# Designing a minibinder for an acidic surface of YciE

A surface crowded with glutamates is awkward to bind: carboxylates hold water tightly, and covering them costs energy unless the binder supplies other partners. This site on YciE, a ferritin-like metal-binding protein from Algoriphagus, spreads its glutamates across helices and loops, among alanines, lysines, small polar residues and a methionine.

Target sequence: MATQSKSKDSKFKELFIDELKDIYWAEKHLVKALPKMSKGATSKKLADAIDKHLEETKEQIKRIEDVFEILGMKAQAKKCEAMDGLVKEAESILEDTEAETMVRDAGIIIASQKVEHYEIASYGTLVAFAKKMGMGDIADLLSKTLEEEKKTDVSLTKLAESEINEEAAAE

Starting binder sequence: QLSPRDRRLKAEMLELRRKVYRLFRERGETKRERRMLKRAVRLVLQGRFAEAVRGAKRLIRVILQ

Modelled complex:
């Protein structure tokens, strides 16, 4: 019988929308935190990577608003406890390390990669949900963000392994 | 434990490296300059602090030329 399938689709869409509201809040919160992390970076390459990601995050917020518009909904944010905690951890790194050290930069990368992996998991899930519900336009928008987050994560790993971690170890 | 002399040399190297970071932040860096910094950092990791200090001073001259 199809009755249980219709109920699951309705609750499934509710789950999708709830997670969309969650990541919307997360992105808006992250945008506020990224300038401080960039200012705290000693490595120009790291500061530039964070600044580039800040501009991407602003565009990613717009994409989420476009997703809400496609759904016929007013954009709404729901507090993301995970991102709130991740941002607090990033702030603690800045408080607990010395300015102009590569130990601080290594810590900023720890915090940044935790954020990226949270976003990769979130957007990966949202893309898969959108595809299952036949929402191809939404899946395409969210896939673009997912790829940007993956590229940022790879770039941070390369910077850490090629320069920052070795220099932090010398301190 | 580092000797008093080695402690002073390591502290001097770290201060020179801060100056290099500020210069890189202001001006960018070349591949040569990055390689010179990397060598000086590796000398620190090997405990070769006097050599690291000389390398960092040479690097600053290259940046400012």
């Amino acid at each position: 019988m199809a009755t249980q399938s219709k109920s699951k689709d309705s609750k499934f869409k509710e789950l999708f929308i709830d997670e969309l509201k969650d990541i919307y809040w997360a992105e808006k919160h992250l945008v506020k935190a990224l300038p401080k992390m960039s200012k705290g970076a000693t490595s120009k390459k790291l500061a530039d990577a964070i600044d580039k990601h800040l501009e991407e995050t602003k565009e990613q917020i717009k994409r989420i608003e476009d997703v809400f518009e496609i759904l016929g909904m007013k954009a709404q944010a729901k507090k993301c406890e995970a991102m709130d905690g991740l941002v607090k951890e990033a702030e603690s790194i800045l408080e607990d390390t010395e300015a102009e050290t590569m130990v601080r930069d290594a810590g900023i990368i720890i915090a940044s990669q935790k954020v990226e992996h949270y976003e990769i998991a979130s957007y990966g899930t949202l893309v898969a949900f959108a595809k299952k519900m036949g929402m191809g336009d939404i899946a395409d928008l969210l896939s673009k963000t997912l790829e940007e987050e993956k590229k940022t994560d790879v770039s941070l790993t390369k910077l850490a392994e090629s320069e920052i971690n070795e220099e932090a170890a010398a301190e | 434990q580092l000797s008093p002399r080695d402690r002073r040399l390591k502290a001097e190297m770290l201060e020179l490296r801060r100056k290099v970071y500020r210069l890189f932040r202001e001006r960018g860096e070349t591949k040569r300059e990055r390689r010179m910094l990397k060598r000086a950092v590796r000398l620190v990791l090997q405990g070769r602090f006097a050599e690291a200090v000389r390398g960092a001073k040479r690097l600053i001259r290259v940046i400012l030329q």

The 65-residue minibinder meets the site with its first two helices and the loop between them. All structures and binding outcomes here come from computation, not measurement. Each mutant carries substitutions in the binder and is compared with its parent, the best design up to that point.

## Helices 1 and 2 against the target's C-terminal end

The first mutant is Arg17→Glu + Leu37→Ser. In helix 1, Arg17 hydrogen-bonds to the backbone of target Glu167 and lies against Glu171 in a salt bridge; Leu37, in helix 2, only grazes Glu167. Predicted affinity falls sharply, and no reliable bound arrangement emerges. Charge reversal beside the target glutamates is a likely cause, though the serine may contribute.

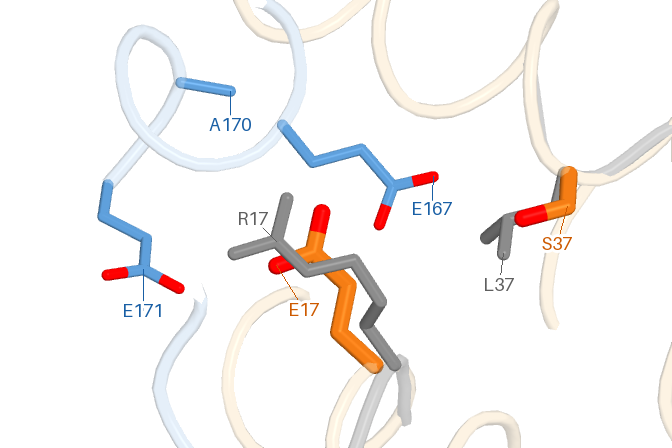
Arg17→Glu + Leu37→Ser overlaid on the parent's pose, with old side chains gray, new ones orange, and target Glu167, Ala170 and Glu171 blue. These views use one predicted model apiece and draw its polar contacts as dashes; the text goes by what most predictions agree on, which may be fewer bonds.

Arg34→Val + Val44→Leu alters helix 2. Arg34 forms salt bridges with target Glu163 and Glu167, close to the like charge of target Lys45, while Val44 rests on target Ala170. Predicted affinity falls. The mutant's placement is uncertain, but the missing salt bridges plausibly outweigh any relief from repulsion. The leucine's share is unknown.

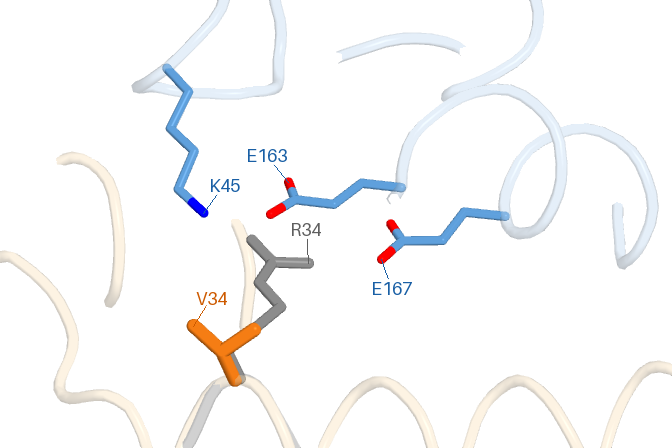
Arg34→Val overlaid on the parent's pose, beside target Lys45, Glu163 and Glu167.

Arg17→Phe + Phe24→Trp replaces the arginine that links target Glu167 and Glu171, along with a ring that just brushes target Lys44. The result is a steep fall in predicted affinity, with no dependable pose. Phenylalanine offers bulk but neither charge nor a side-chain hydrogen-bond donor, which probably leaves those polar groups poorly matched.

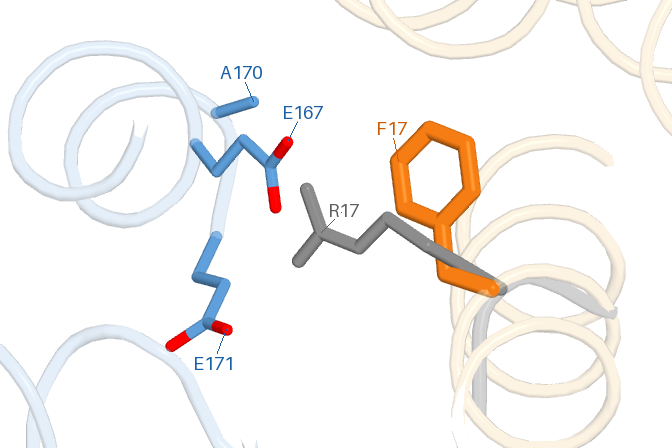
Arg17→Phe on the parent's pose, with target Glu167, Ala170 and Glu171.

Tyr21→Pro changes a helix 1 residue that lies against target Thr42, Met102 and Glu167 and hydrogen-bonds to that glutamate. Predicted affinity falls a long way, and the binder cannot be placed with confidence. Proline both removes the ring and interrupts helical hydrogen bonding, so either effect could be responsible.

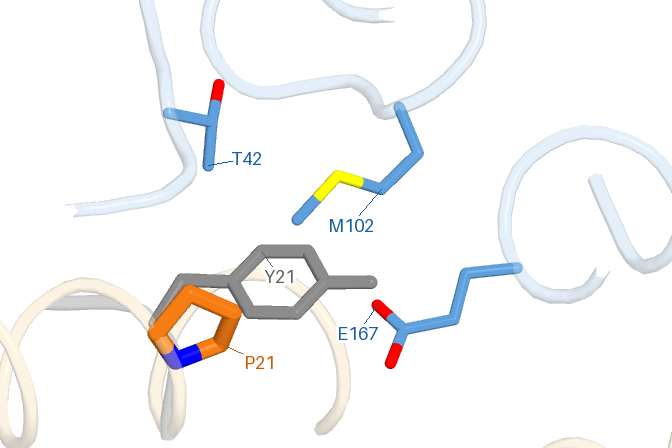
Tyr21→Pro on the parent's pose, among target Thr42, Met102 and Glu167.

In Arg34→Glu + Leu45→Lys, the original arginine pairs with target Glu163 and Glu167, and the leucine covers target Glu166, Ala169 and Ala170. Predicted affinity falls heavily, leaving no trustworthy contacts to read. The new glutamate probably repels the target's acids, and lysine may be a poor cover for alanine methyl groups.

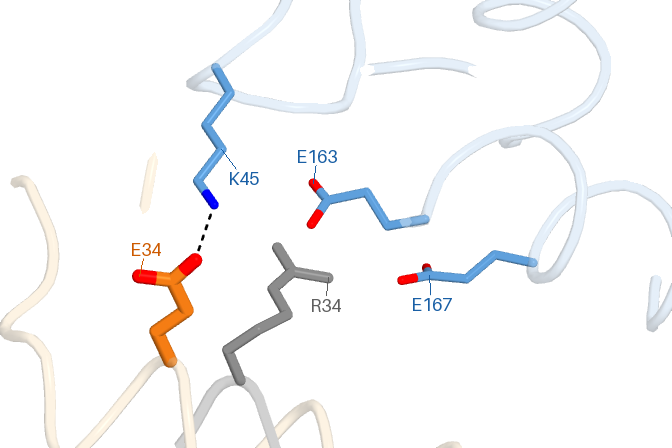
Arg34→Glu with target Lys45, Glu163 and Glu167.

## The rim and middle of the binding face

Phe24→Trp + Glu33→Gln changes a ring at the edge of target Lys44 and a helix 2 residue with no lasting target contact. Predicted affinity rises, and this mutant becomes the parent. Trp24 still only brushes Lys44, and Gln33 finds no steady partner. Elsewhere, binder Arg17 gains contact with target Met102 and a salt bridge to Glu167, while binder Tyr21 reaches target Ser43. Better seating or one fewer negative charge could explain the gain, but neither substitution is tested alone. The result also suggests that Phe17 was the liability in the earlier Trp24 mutant.

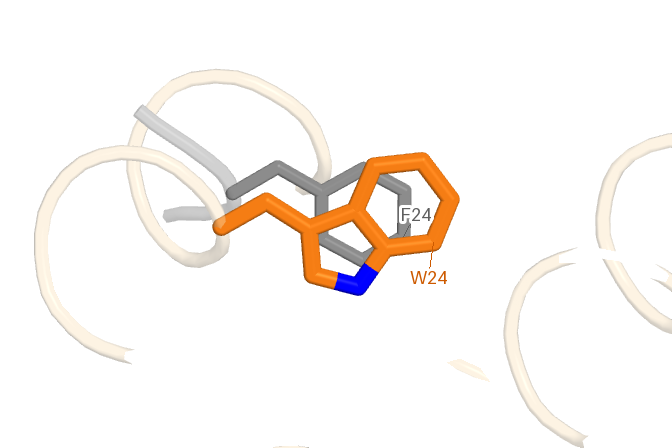
Phe24→Trp, with no target residue near enough to draw.

Leu14→Tyr + Val41→Gly replaces two aliphatic contacts: Leu14 against target Glu171, and Val41 against target Glu166 and Glu167. There is a large fall in predicted affinity, and the bound geometry is unresolved. Tyrosine may crowd its site, while glycine removes packing surface and tends to loosen a helix.

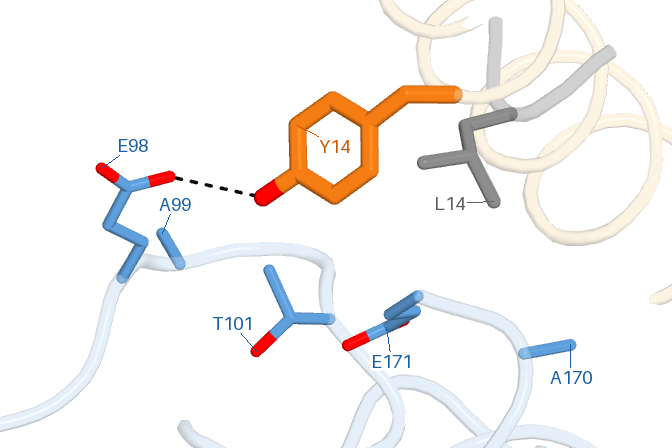
Leu14→Tyr with target Glu98, Ala99, Thr101, Ala170 and Glu171.

Lys10→Ile + Arg25→Asn acts at opposite ends of the helix 1 contact strip. Lys10 touches target Glu171 and hydrogen-bonds to its backbone; Arg25 bonds to the backbone of target Ala41 and Thr42. Predicted affinity falls sharply, without a credible pose. Isoleucine's side chain cannot donate a hydrogen bond, and asparagine is probably too short to stand in for arginine.

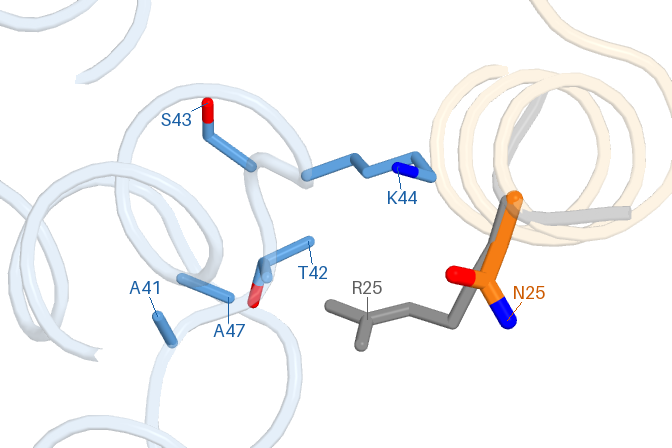
Arg25→Asn on the parent's pose, near target Ala41, Thr42, Ser43, Lys44 and Ala47.

Val41→Ala + Leu45→Asp alters successive turns of helix 2, which together cover target Glu166, Glu167, Ala169 and Ala170. Predicted affinity falls far below the parent's. No firm placement results, but both side chains shrink, and aspartate would likely bring a negative charge close to target Glu166.

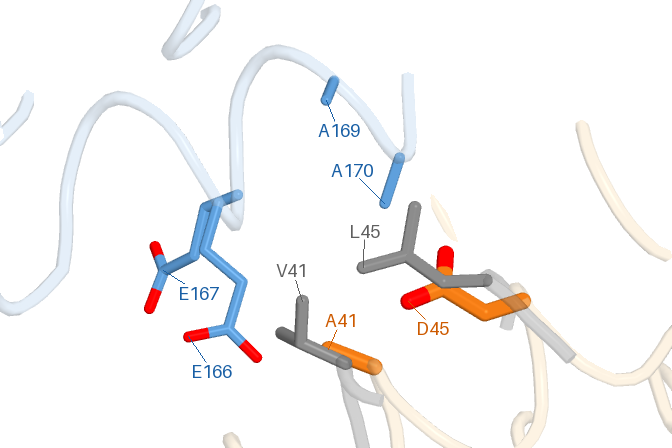
Val41→Ala + Leu45→Asp with target Glu166, Glu167, Ala169 and Ala170.

Next comes Tyr21→Lys + Arg42→Lys. In this parent, Tyr21 contacts target Thr42, Ser43, Met102 and Glu167, and Arg42 lies along target Glu166 in a salt bridge. Predicted affinity falls steeply, and the complex is poorly defined. Added positive charge appears not to compensate for the lost ring, although the change at binder position 42 may also cost something.

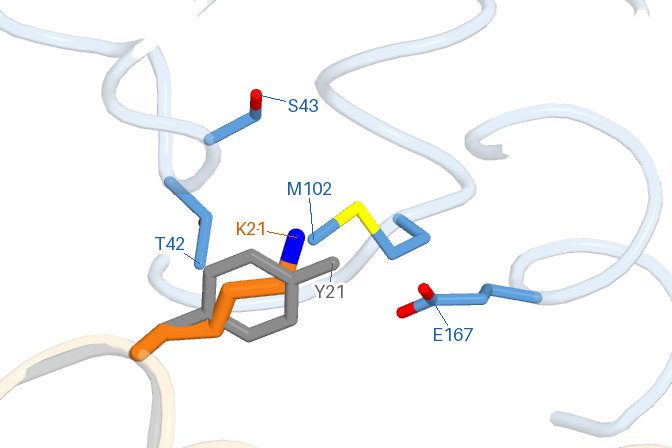
Tyr21→Lys on the parent's pose, with target Thr42, Ser43, Met102 and Glu167.

Tyr21→Leu + Arg22→Lys replaces the same tyrosine and its neighbour, which forms a salt bridge with target Glu100. Again predicted affinity falls greatly, with no reliable pose. Leucine suits a helix but lacks the flat ring and hydroxyl. Their absence is common to the proline, lysine and leucine mutants and could explain all three, though Lys22 may add to this loss.

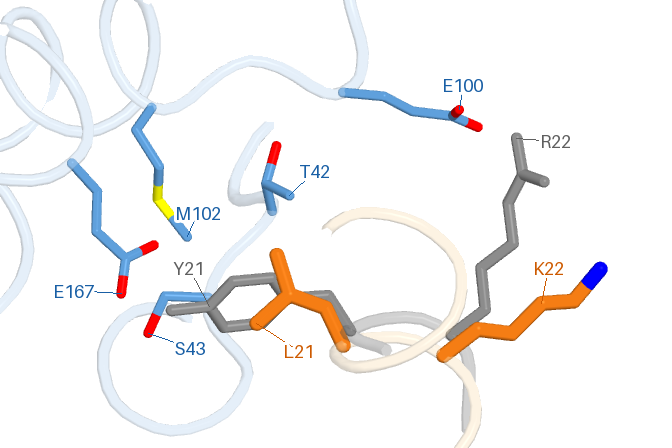
Tyr21→Leu + Arg22→Lys with target Thr42, Ser43, Glu100, Met102 and Glu167.

Arg22→Glu + Arg42→Asn exchanges an arginine on each helix, the partners of target Glu100 and Glu166 respectively. The fall in predicted affinity is large. The new contacts are uncertain, but one salt bridge presumably turns into a repulsion while the other loses both charge and reach.

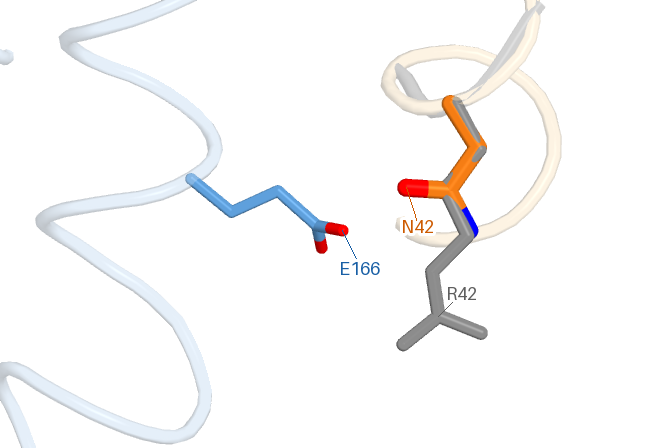
Arg42→Asn on the parent's pose, beside target Glu166.

## Helix 2 and positions outside the contact surface

Met13→Val + Arg32→Glu changes one residue in each helix, neither in steady contact with the target. Predicted affinity rises, and both substitutions pass into the new parent. Val13 and Glu32 make no steady contact either, so the interface does not explain the gain. A less positive binder can evidently fare better, which suggests that the placement of charge matters more than its total.

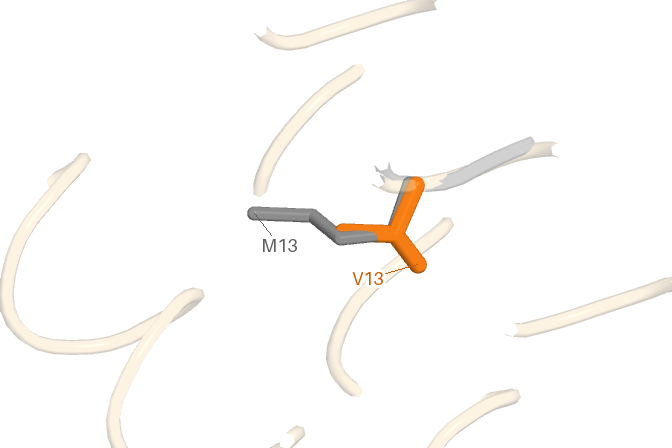
Met13→Val, with no target residue within drawing distance.

Val44→Leu + Leu45→Glu returns to the target's alanine patch, where binder Val44 touches Ala170 and binder Leu45 spans Glu166, Ala169 and Ala170. Predicted affinity falls sharply. Both new residues touch target Ala170, but Glu45 loses the leucine's other packing and sits near the like charge of target Glu166. Binder Lys38 gains a salt bridge to that glutamate, while binder Arg42 stops lying against it. Repulsion and lost packing are likely causes, though Leu44 may share the cost.

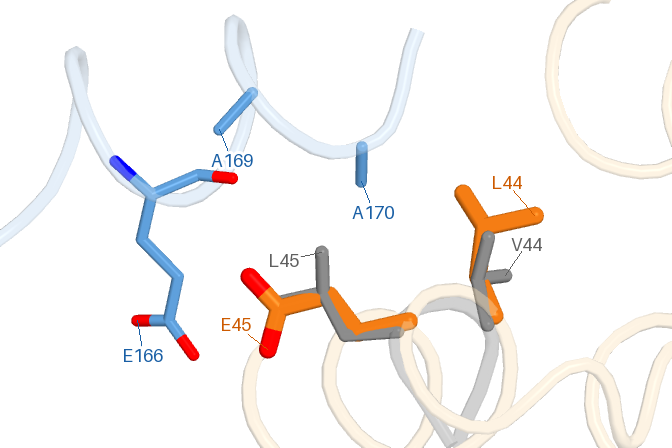
Val44→Leu + Leu45→Glu with target Glu166, Ala169 and Ala170.

In Arg18→Asn + Val41→Arg, the original arginine rests on target Glu100 and bonds to its backbone, and the valine sits against target Glu166 and Glu167. Predicted affinity falls by a wide margin, and no convincing pose remains. Even among acids, arginine may be too bulky for the valine's place, and asparagine may not reach the target loop.

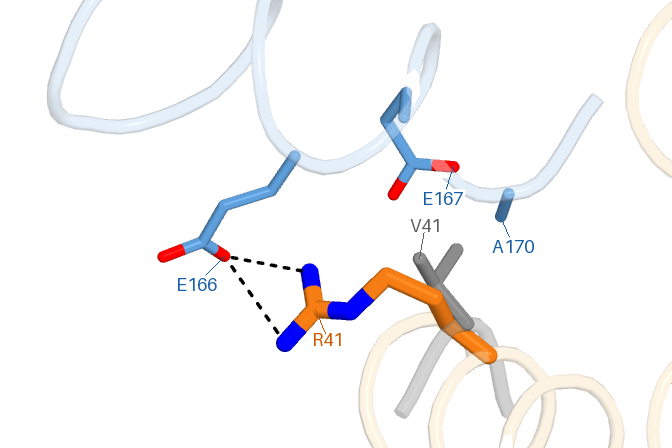
Val41→Arg with target Glu166, Glu167 and Ala170.

Ala40→Val enlarges a helix 2 residue that has no persistent target contact. Predicted affinity rises, making this mutant the parent. Val40 has no such contact either, but binder Arg18 gains a salt bridge to target Glu98 and a hydrogen bond to the backbone of Ala99. Binder Arg17 trades its salt bridge with target Glu167 for packing, while binder Lys10 and Tyr21 lose packing against target Glu171 and Ser43 respectively. The gain belongs to this substitution and seems indirect, perhaps through a shift in how the binder's helices sit together.

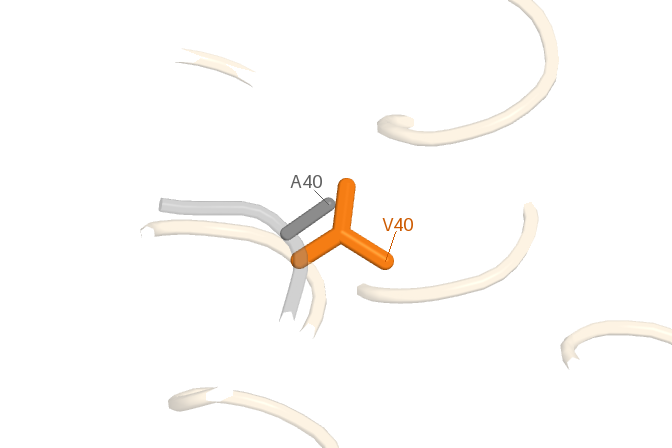
Ala40→Val, with no target residue close enough to show.

## The arginines of helix 1

Arg17→Met replaces a side chain that lies on target Glu167, bonds to its backbone and pairs with Glu171. Predicted affinity falls steeply, and the binder has no well-defined placement. Methionine keeps much of the length and flexibility, so the charged, hydrogen-bonding tip is probably what matters. That reading also fits the glutamate and phenylalanine mutants at this position.

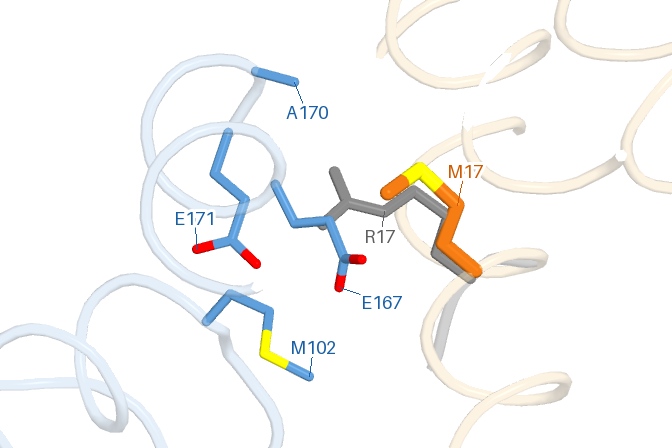
Arg17→Met with target Met102, Glu167, Ala170 and Glu171.

Arg22→Tyr puts an aromatic ring in place of the salt-bridge partner of target Glu100. A large fall in predicted affinity follows. Tyr22 makes no steady target contact, and binder Arg18 takes up a salt bridge with Glu100 while releasing target Glu98 and Ala99. Binder Arg17 and Tyr21 also adjust their contacts. The loop seems best served by separate partners for its two glutamates. The lysine and glutamate mutants at position 22 are consistent with a preference for arginine, though each carries a second substitution.

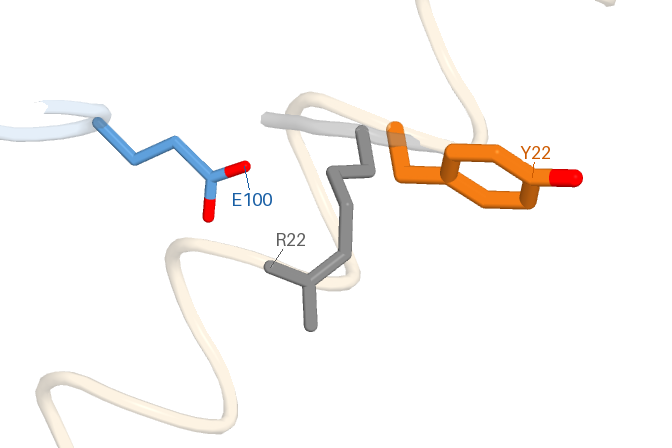
Arg22→Tyr with target Glu100.

Arg18→Met changes the residue that pairs with target Glu98, bonds to the backbone of Ala99 and Glu100, and rests against Glu100. Predicted affinity falls heavily. Met18 keeps that packing but none of the polar bonds. Binder Arg17 gains a bond to the backbone of target Ala170, and binder Tyr21 takes over its packing on target Glu167. As with asparagine here, the likely deficit is a long, charged hydrogen-bond donor.

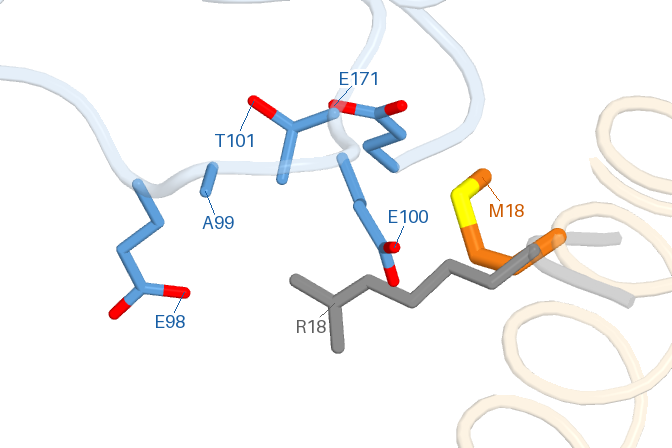
Arg18→Met with target Glu98, Ala99, Glu100, Thr101 and Glu171.

## The whole interface

The best design carries Met13→Val + Phe24→Trp + Arg32→Glu + Glu33→Gln + Ala40→Val. Its predicted affinity is far above the starting design's, and its interface is modelled with confidence.

Final binder sequence: QLSPRDRRLKAEVLELRRKVYRLWRERGETKEQRRMLKRVVRLVLQGRFAEAVRGAKRLIRVILQ

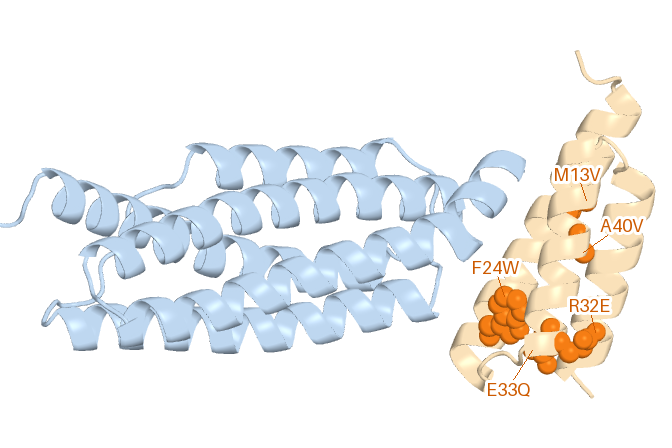
The final complex, with the target pale blue, the binder pale orange, and side chains that differ from the start as orange spheres.

On helix 1, the predictions favor arginines that reach particular acids and backbone groups: binder Arg17 for target Glu167 and Glu171, Arg18 for the target loop from Glu98 to Glu100, and Arg22 for target Glu100. They also favor binder Tyr21, whose ring covers target Thr42 and Met102 while it hydrogen-bonds to Glu167. Single substitutions support each of these positions, although the one at Tyr21 is a proline.

The case for the other contacts rests on paired substitutions and is less certain. There the predictions favor keeping binder Arg25 against the backbone of target Ala41 and Thr42, Arg34 by target Glu163 and Glu167, and Arg42 on target Glu166. Aliphatic residues of the present size appear preferable at binder Leu14, Val41, Val44 and Leu45, where they cover alanines and the sides of glutamates.

The predictions disfavor acids facing target glutamates, neutral replacements for the contact arginines, proline or glycine on the helical binding face, and charge of either sign at binder position 45. Every computed gain comes from positions with little or no target contact, so the favored approach is to preserve the binding face and vary the residues around it.